# Side-chain replacements in a minibinder against an SCP domain

The target is an SCP domain-containing protein from Nothobranchius, a genus of killifish; the sequence used here may represent a single domain of it.

Target sequence: MTKLIMLGFEFLDTHNKYRSMHNAGPLRYNDGMCAKAQEWAEHLLQIQRLQHSGTDDGENVFYLTESSSAVKQPRFTVDSWYSEIKDYDFSSPRFQRGTGHFTQVVWKETTELGVGVASRNGMTFVVGQYRPAGNINNHGYFDKNVSRKGNISASFTGC

The site spans strands, helices and loops, and presents a mixture of aromatic, aliphatic, polar and charged side chains. The binder is a miniprotein of 72 residues.

Starting binder: MKKIEVTEKEAKELLKKLKKSEDVKKMAILGTKEENGDDFFVSVHFKDGDILRIFLKDGSSIPVKLILEEEQ

Folding the sequences together gives this model.
Amino acid sequence: MTKLIMLGFEFLDTHNKYRSMHNAGPLRYNDGMCAKAQEWAEHLLQIQRLQHSGTDDGENVFYLTESSSAVKQPRFTVDSWYSEIKDYDFSSPRFQRGTGHFTQVVWKETTELGVGVASRNGMTFVVGQYRPAGNINNHGYFDKNVSRKGNISASFTGC
Amino acid sequence: MKKIEVTEKEAKELLKKLKKSEDVKKMAILGTKEENGDDFFVSVHFKDGDILRIFLKDGSSIPVKLILEEEQ
Repeated sequence: MTKLIMLGFEFLDTHNKYRSMHNAGPLRYNDGMCAKAQEWAEHLLQIQRLQHSGTDDGENVFYLTESSSAVKQPRFTVDSWYSEIKDYDFSSPRFQRGTGHFTQVVWKETTELGVGVASRNGMTFVVGQYRPAGNINNHGYFDKNVSRKGNISASFTGC
Repeated sequence: MKKIEVTEKEAKELLKKLKKSEDVKKMAILGTKEENGDDFFVSVHFKDGDILRIFLKDGSSIPVKLILEEEQ
């Protein structure tokens, strides 16, 4: 019980840490979305393949081979999704291959999150679902919803 | 970080070698939903901090069994 609650806090908290860096409001869990995300994670565990569900919500999926530390799995998952920022070209805001997990994590208009985690025999599947869905590639949506990191005031030491 | 696009056959051969490499820390498979299709890839994390991303040319997901470690 305590372990599952701590994993849930870390998953949400890590999202909201990154979102604050990109001027996006915090996400909140939605119990119904968590139930659906959990059902899908269990399905992925059974079929041993990543597939998106048929949901209208946004969706990030993740598979990791055996980890002896369940405490690190939520951060590693979200960090892996966010790390795609290195490949995102902010001067050309649009969907860019290999960056869609990052853009969904920081998508400004998204307000609700659902998470499911299923593990067996060293295999772990994570499903994140996001409402309203991000990654809408219509003109203007990426520009509006995916900001650079917040401005940092120039700091001079005069050395 | 490097990105490569390969056929499924090439991915099987490459991942077989990477699973046995002492330089590899972890492997993960990632996917995100977008309107024009799915975007799936393997993320290979090396002990020195480097990351290799492996995409299939047809955009399909890589079966999990290809990155599972085999025991002797």

All structures and changes in binding described here are computed, and none has been checked by experiment. Each round makes replacements in the reference, meaning the best binder so far, and is judged against it.

## Round 1: asparagine in place of Asp38 and Val64

With asparagine in place of both Asp38, on the binder's third strand, and Val64, in a loop, predicted affinity holds about level. A charged group and a hydrophobic group become neutral amides, but neither design can be placed reliably on the target, so there are no contacts to compare. The starting binder remains the reference.

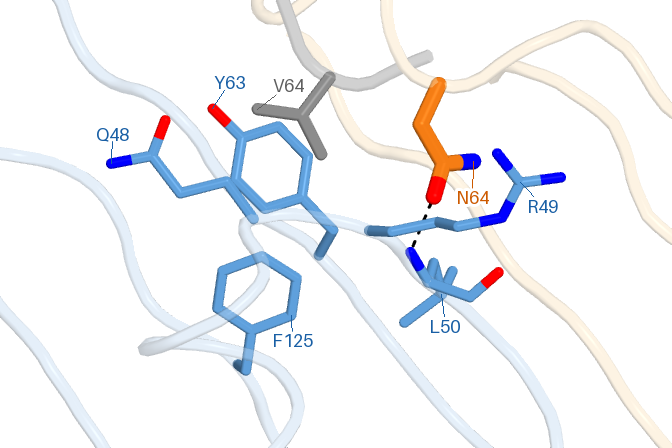
Asparagine in place of Val64 near target Gln48, Tyr63 and Phe125, with the old side chain gray, the new one orange and target residues blue. Each close-up shows one of several predicted models, with close polar atoms joined by dashes; the text goes by what most predictions agree on, which may be fewer bonds.

## Round 2: isoleucine in place of Glu35

Isoleucine in place of the loop residue Glu35 leaves predicted affinity essentially unchanged. The glutamate has no dependable placement, whereas the isoleucine rests against target Ile136. This hydrophobic pairing is chemically reasonable, but it brings no clear advantage and is not kept.

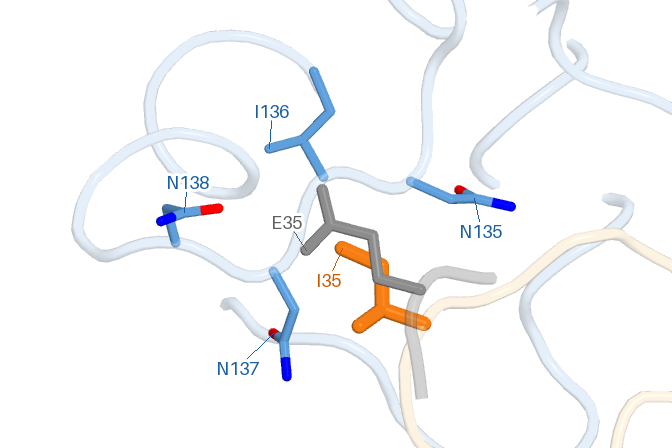
Isoleucine in place of Glu35, beside target Asn135, Ile136, Asn137 and Asn138.

## Round 3: leucine in place of Ala28, glutamine in place of Val64

With leucine in place of Ala28 on the second strand and glutamine in place of Val64, predicted affinity falls. One adds hydrophobic bulk and the other polarity. The binding geometry is uncertain before and after, so contacts cannot explain the loss, and both are discarded.

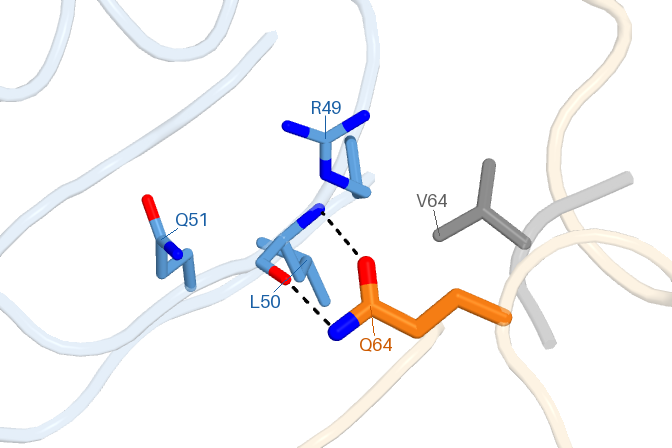
Glutamine in place of Val64 near target Arg49, Leu50 and Gln51, with the old binder overlaid on the new pose.

## Round 4: lysine in place of Glu5, alanine in place of Arg53

Lysine in place of Glu5 on the first strand, together with alanine in place of Arg53 on the fourth, lowers predicted affinity. One charge is reversed and another removed, but no trustworthy arrangement of the complex shows which matters. The reference stands.

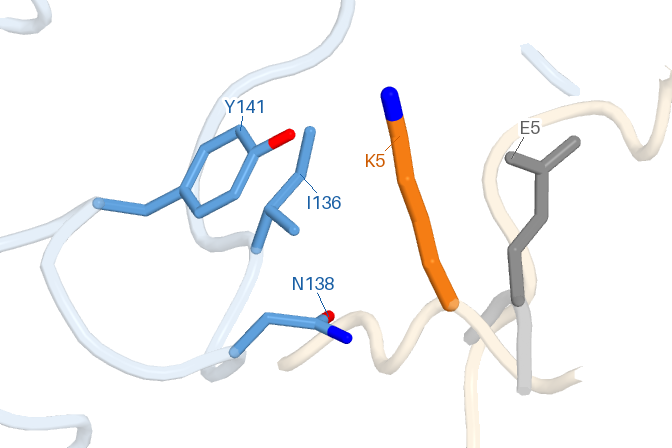
Lysine in place of Glu5 near target Ile136, Asn138 and Tyr141, with the old binder overlaid on the new pose.

## Round 5: isoleucine, tyrosine and asparagine at positions 30, 31 and 40

The binder takes isoleucine in place of Leu30, tyrosine in place of Gly31 and asparagine in place of Phe40, and predicted affinity falls. The second strand gains a bulky ring while the third loses one. Docking remains too uncertain to suggest a cause, and none of the three is retained.

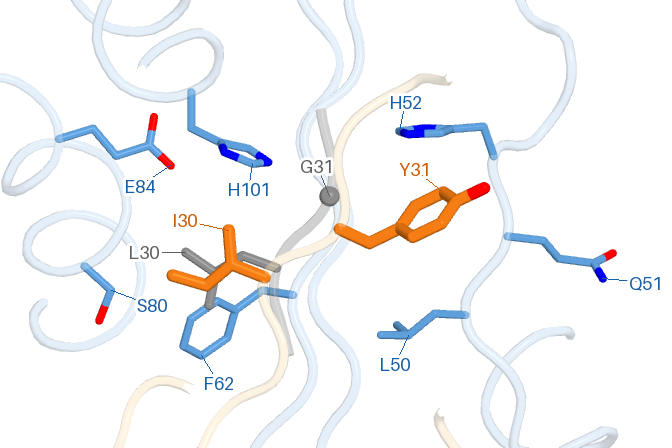
Isoleucine and tyrosine in place of Leu30 and Gly31, near target Leu50, His52, Phe62 and His101.

## Round 6: glutamate in place of Asp39

With glutamate in place of Asp39 on the third strand, predicted affinity rises. The previously unsettled binder now adopts a defined position. Its Glu39 lies against target Arg97, forms a salt bridge with it and hydrogen-bonds to the backbone of target Gly98.

Both acids carry the same charge, so the likely advantage is reach: an extra methylene may bring the carboxylate within range of these partners. This design becomes the reference.

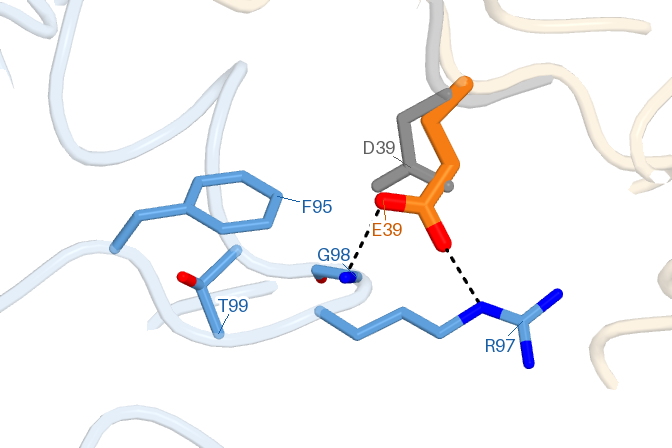
Glutamate in place of Asp39, with target Phe95, Arg97, Gly98 and Thr99.

## Round 7: valine in place of Ile67

Valine in place of the loop residue Ile67 makes predicted affinity fall. The isoleucine touches target Tyr63, while the valine variant loses its defined position altogether. Trimming a hydrophobic contact may be costly for this particular reference, which keeps Ile67.

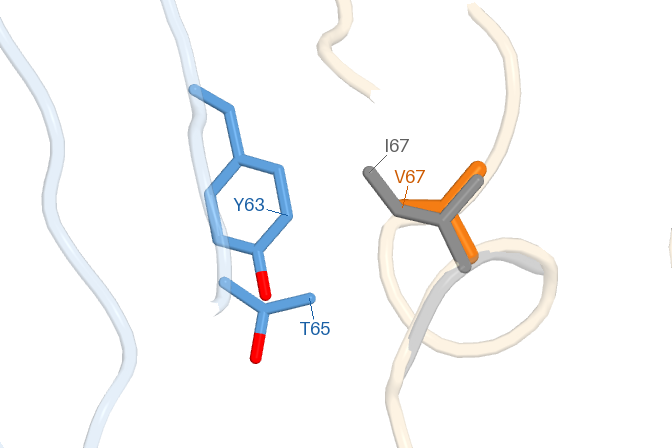
Valine in place of Ile67, beside target Tyr63 and Thr65.

## Round 8: tyrosine in place of Phe41

Tyrosine in place of Phe41, on the third strand, makes little difference to predicted affinity. Phenylalanine leans on target His101; tyrosine, with its added hydroxyl, instead contacts and hydrogen-bonds to target Glu84. Binder Arg53 switches its salt bridge from target Glu84 to Asp87, and binder Lys3 loses contacts with target Asp87 and Arg97. Gains and losses appear to cancel, and the replacement is set aside.

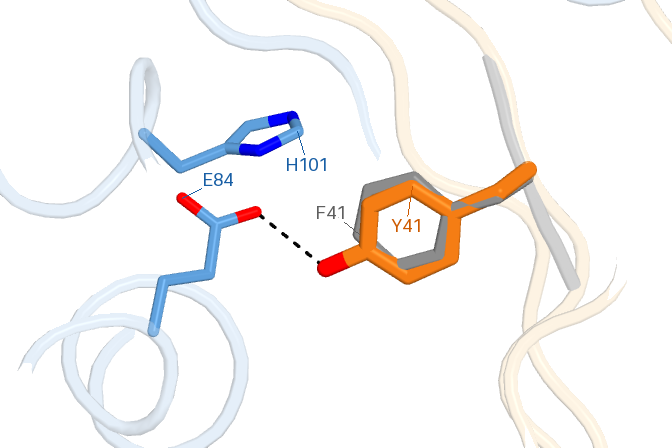
Tyrosine in place of Phe41, with target Glu84 and His101.

## Round 9: isoleucine in place of Lys26

With isoleucine in place of Lys26 on the second strand, predicted affinity stays about the same. Either side chain meets target Leu64 and Phe76, but isoleucine gives up a salt bridge to target Glu66 and a hydrogen bond to target Gln73. New contacts elsewhere may compensate: binder Ser61 touches target Arg49, and binder Val64 pairs its backbone with that of target Gln48. Lys26 stays.

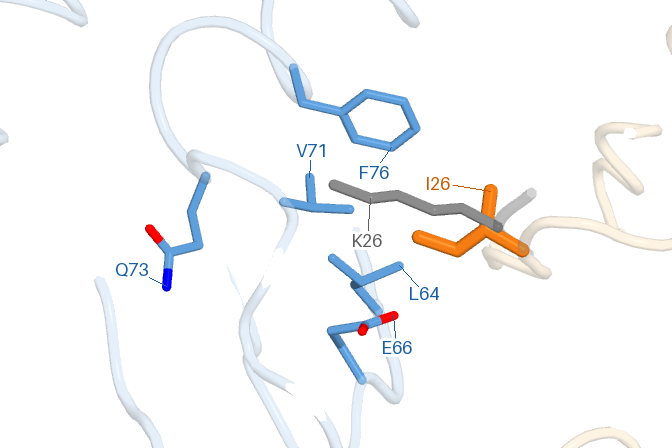
Isoleucine in place of Lys26, among target Leu64, Glu66, Gln73 and Phe76.

## Round 10: tryptophan in place of Glu39, isoleucine in place of Leu68

Tryptophan in place of Glu39 and isoleucine in place of the loop residue Leu68 together lower predicted affinity. In the reference, Glu39 engages target Arg97 and Gly98, and Leu68 touches target Met123; the variant has no reliable placement. Losing the carboxylate is a plausible cause, though the loop change may contribute. Neither is kept.

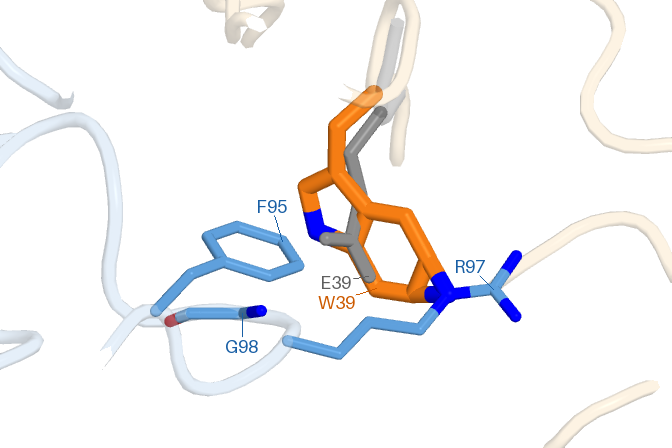
Tryptophan in place of Glu39, near target Phe95, Arg97 and Gly98.

## Round 11: threonine in place of Asp38, tyrosine in place of Glu39

With threonine in place of Asp38 and tyrosine in place of Glu39, predicted affinity again falls. The reference sets Asp38 against target His52 and Glu39 against target Arg97, but without these acids the geometry becomes uncertain. Like tryptophan, tyrosine cannot supply the salt bridge, although neither aromatic residue is tested alone. Both acids remain.

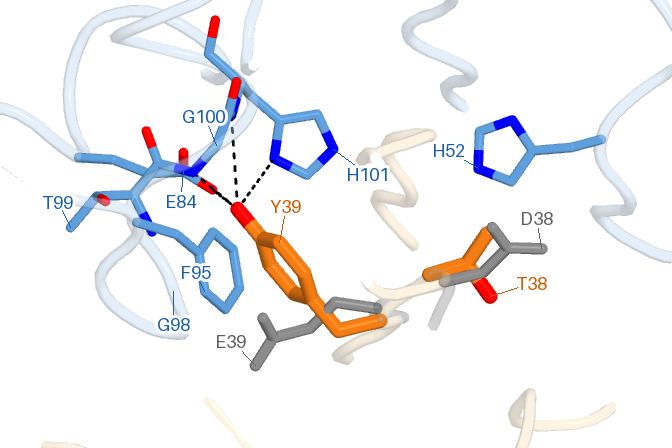
Threonine and tyrosine in place of Asp38 and Glu39, near target His52, Phe95, Gly98 and His101.

## Round 12: tyrosine, glutamine and leucine at positions 34, 35 and 41

This round puts tyrosine in place of Glu34, glutamine in place of Glu35 and leucine in place of Phe41, and predicted affinity rises sharply. At the end of the second strand, Glu34 contacts target Phe95. Tyrosine keeps that contact, extends over target Gly100 and Asn135, and hydrogen-bonds to the backbone of target Gln96 and Gly100. A ring with a polar tip seems well suited to this mixed surface.

Binder Gln35 preserves the glutamate's hydrogen bond to the backbone of target Asn137. It also pairs backbones with target Asn135, rests against Ile136 and hydrogen-bonds to Asn138. Binder Leu41 only grazes target Glu84 and His101, giving up the phenylalanine's closer contact with the histidine.

Elsewhere, binder Thr32 gains a hydrogen bond to the backbone of target Gly100 and binder Ser61 meets target Leu50, while binder Arg53 loses some contact with target Glu84 and Gly98. The new interactions point toward positions 34 and 35, but no replacement is isolated. All three enter the reference.

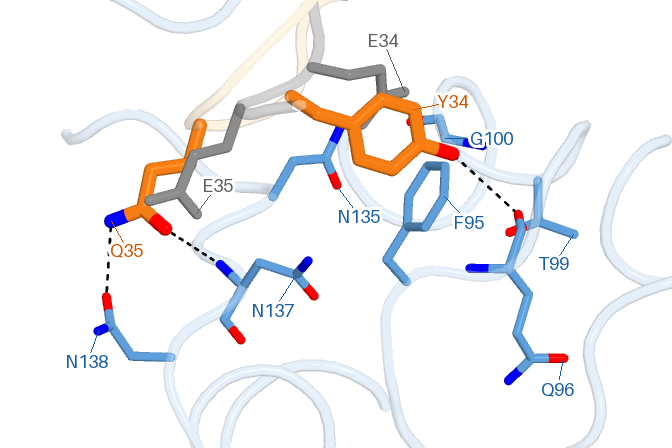
Tyrosine and glutamine in place of Glu34 and Glu35, with target Phe95, Gln96, Gly100, Asn135, Asn137 and Asn138.

## Round 13: leucine in place of Gly31

With leucine in place of Gly31 on the second strand, predicted affinity falls steeply. The glycine backbone hydrogen-bonds to target Val61 and His101. Leucine preserves these bonds and adds contacts with target Leu50, Gln51, His52 and Val61, while binder Leu68 reaches target Tyr63.

However, binder Phe40 loses its hold on target Leu50 and Gln51, and binder Lys33 no longer lies against target Glu59. The leucine probably crowds a space that its neighbors use to better effect. Glycine is retained.

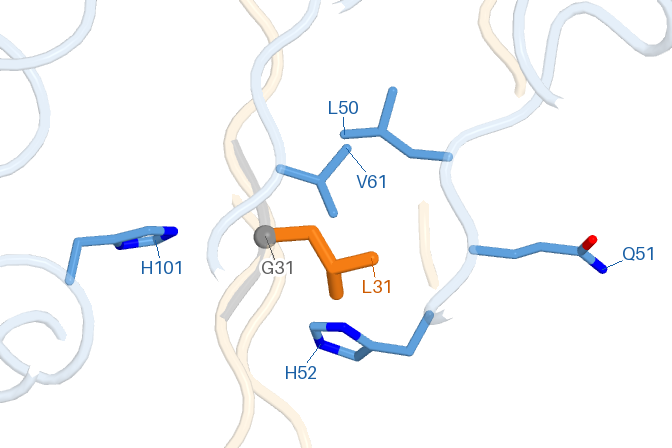
Leucine in place of Gly31, among target Leu50, Gln51, His52, Val61 and His101.

## Round 14: isoleucine in place of Met27 and Ala28

Isoleucine in place of both Met27 and Ala28, on the second strand, raises predicted affinity. Position 27 only skims the target before and after. At position 28, alanine reaches just target Phe62, whereas isoleucine also covers Leu64 and Phe76. Binder Met1 gains a backbone hydrogen bond to target Asp87, and binder Leu30 loses contact with target Ser80 and Trp81.

Fuller coverage of the hydrophobic patch is a likely explanation, though the replacements are not separated. Leucine at position 28 accompanies a loss in round 3, but with a different companion replacement and in a poorly placed binder. Both isoleucines are carried forward.

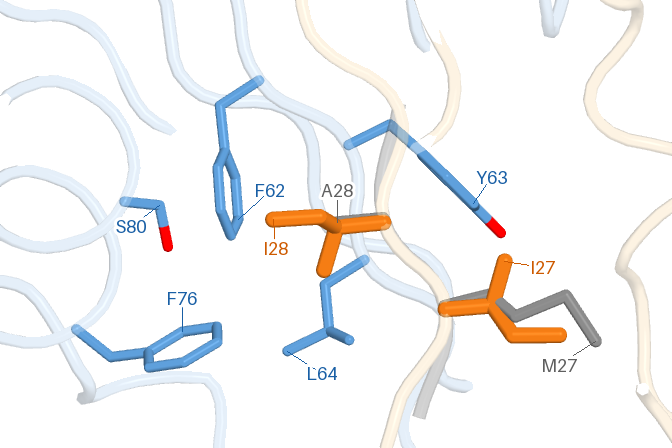
Isoleucine in place of Met27 and Ala28, near target Phe62, Tyr63, Leu64 and Phe76.

## Round 15: isoleucine, glutamate and valine at positions 45, 50 and 67

With isoleucine in place of His45, glutamate in place of Asp50 and valine in place of Ile67, predicted affinity is roughly steady. On the third strand, Ile45 reaches target Phe76, where histidine makes no lasting contact. Binder position 50 stays out of the interface, and Val67 maintains the contact with target Tyr63, so valine can serve there in this setting.

Binder Met1 shifts from target Asp87 to Lys86, and binder Ser61 from target Leu50 to Arg49 and Gln51. These exchanges bring no net benefit, and the reference is unchanged.

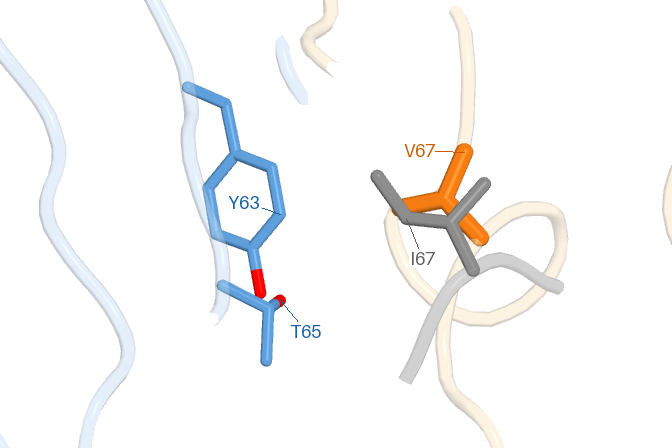
Valine in place of Ile67, with target Tyr63 and Thr65.

## Round 16: glutamate in place of Asp50

On its own, glutamate in place of Asp50 lowers predicted affinity. Neither acid at this fourth-strand position holds a contact with the target. Binder Ser61 trades target Leu50 for Gln51, binder Lys26 meets target Leu64, and binder Ile62 pairs backbones with target Leu50. These shifts do not clearly explain the loss, which the other replacements in round 15 may offset. Asp50 stays.

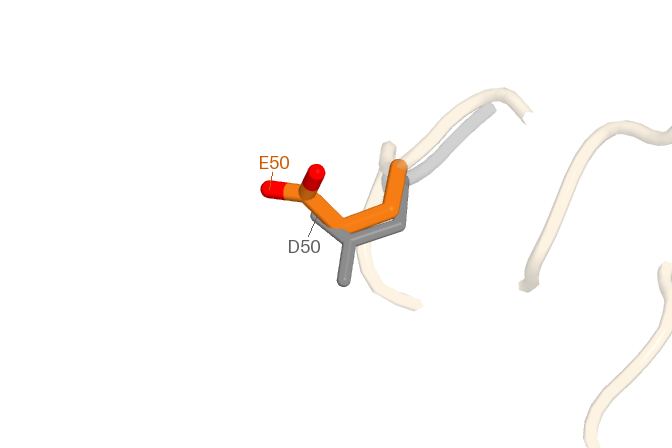
Glutamate in place of Asp50, with no target residue near enough to be drawn.

## Round 17: asparagine in place of Leu30

With asparagine in place of Leu30 on the second strand, predicted affinity falls markedly. Leucine nestles against the rings of target Phe62 and His101, whereas the variant can no longer be positioned reliably. An amide of similar size probably offers too little nonpolar surface and is costly to withdraw from water. The reference keeps Leu30.

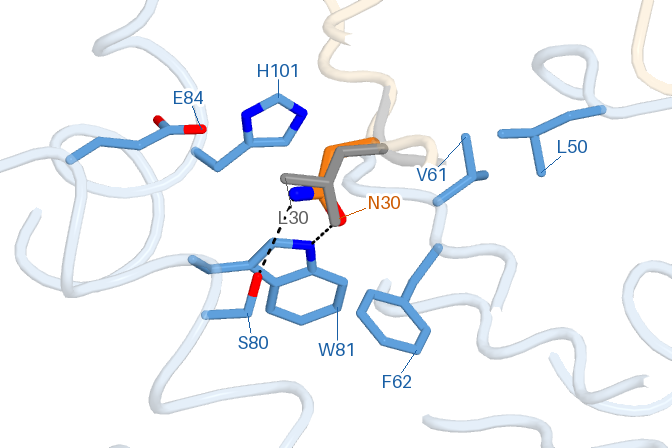
Asparagine in place of Leu30, near target Val61, Phe62, Trp81 and His101.

## The resulting design

The best design is that of round 14, which combines Ile27, Ile28, Tyr34, Gln35, Glu39 and Leu41. Its predicted affinity is far above that of the starting binder, and its interface is modeled with confidence.

Final binder: MKKIEVTEKEAKELLKKLKKSEDVKKIIILGTKYQNGDEFLVSVHFKDGDILRIFLKDGSSIPVKLILEEEQ

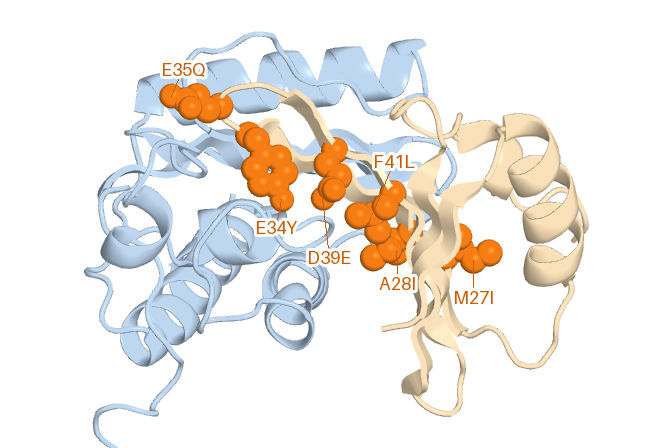
The whole final complex, with the target pale blue, the binder pale orange and side chains that differ from the start as orange spheres.

## What this target wants from a binder

The predictions favor a binder strand that pairs its backbone with target Tyr63, Val61 and Glu59, here through binder positions 29, 31 and 33. Along that strand they favor aliphatic side chains: Ile28 over target Phe62, Leu64 and Phe76, and Leu30 against target Phe62 and His101. Glycine at position 31 appears to leave room for binder Phe40 beside target Leu50 and Gln51.

Toward the target's loops, the clearest preference is glutamate at position 39, long enough to reach target Arg97. Tyrosine at 34 and glutamine at 35 combine surface contact with hydrogen bonding, although their support comes jointly with leucine at 41. Hydrophobic binder residues at 64, 67 and 68 cover the area around target Tyr63, Met123 and Phe125.

The predictions argue most strongly against bulk at position 31 and a polar amide at position 30, and more tentatively against aromatic residues at 39. They also caution against valuing a new contact for its own sake, since a side chain that touches more of the target can displace its neighbors and lower predicted affinity.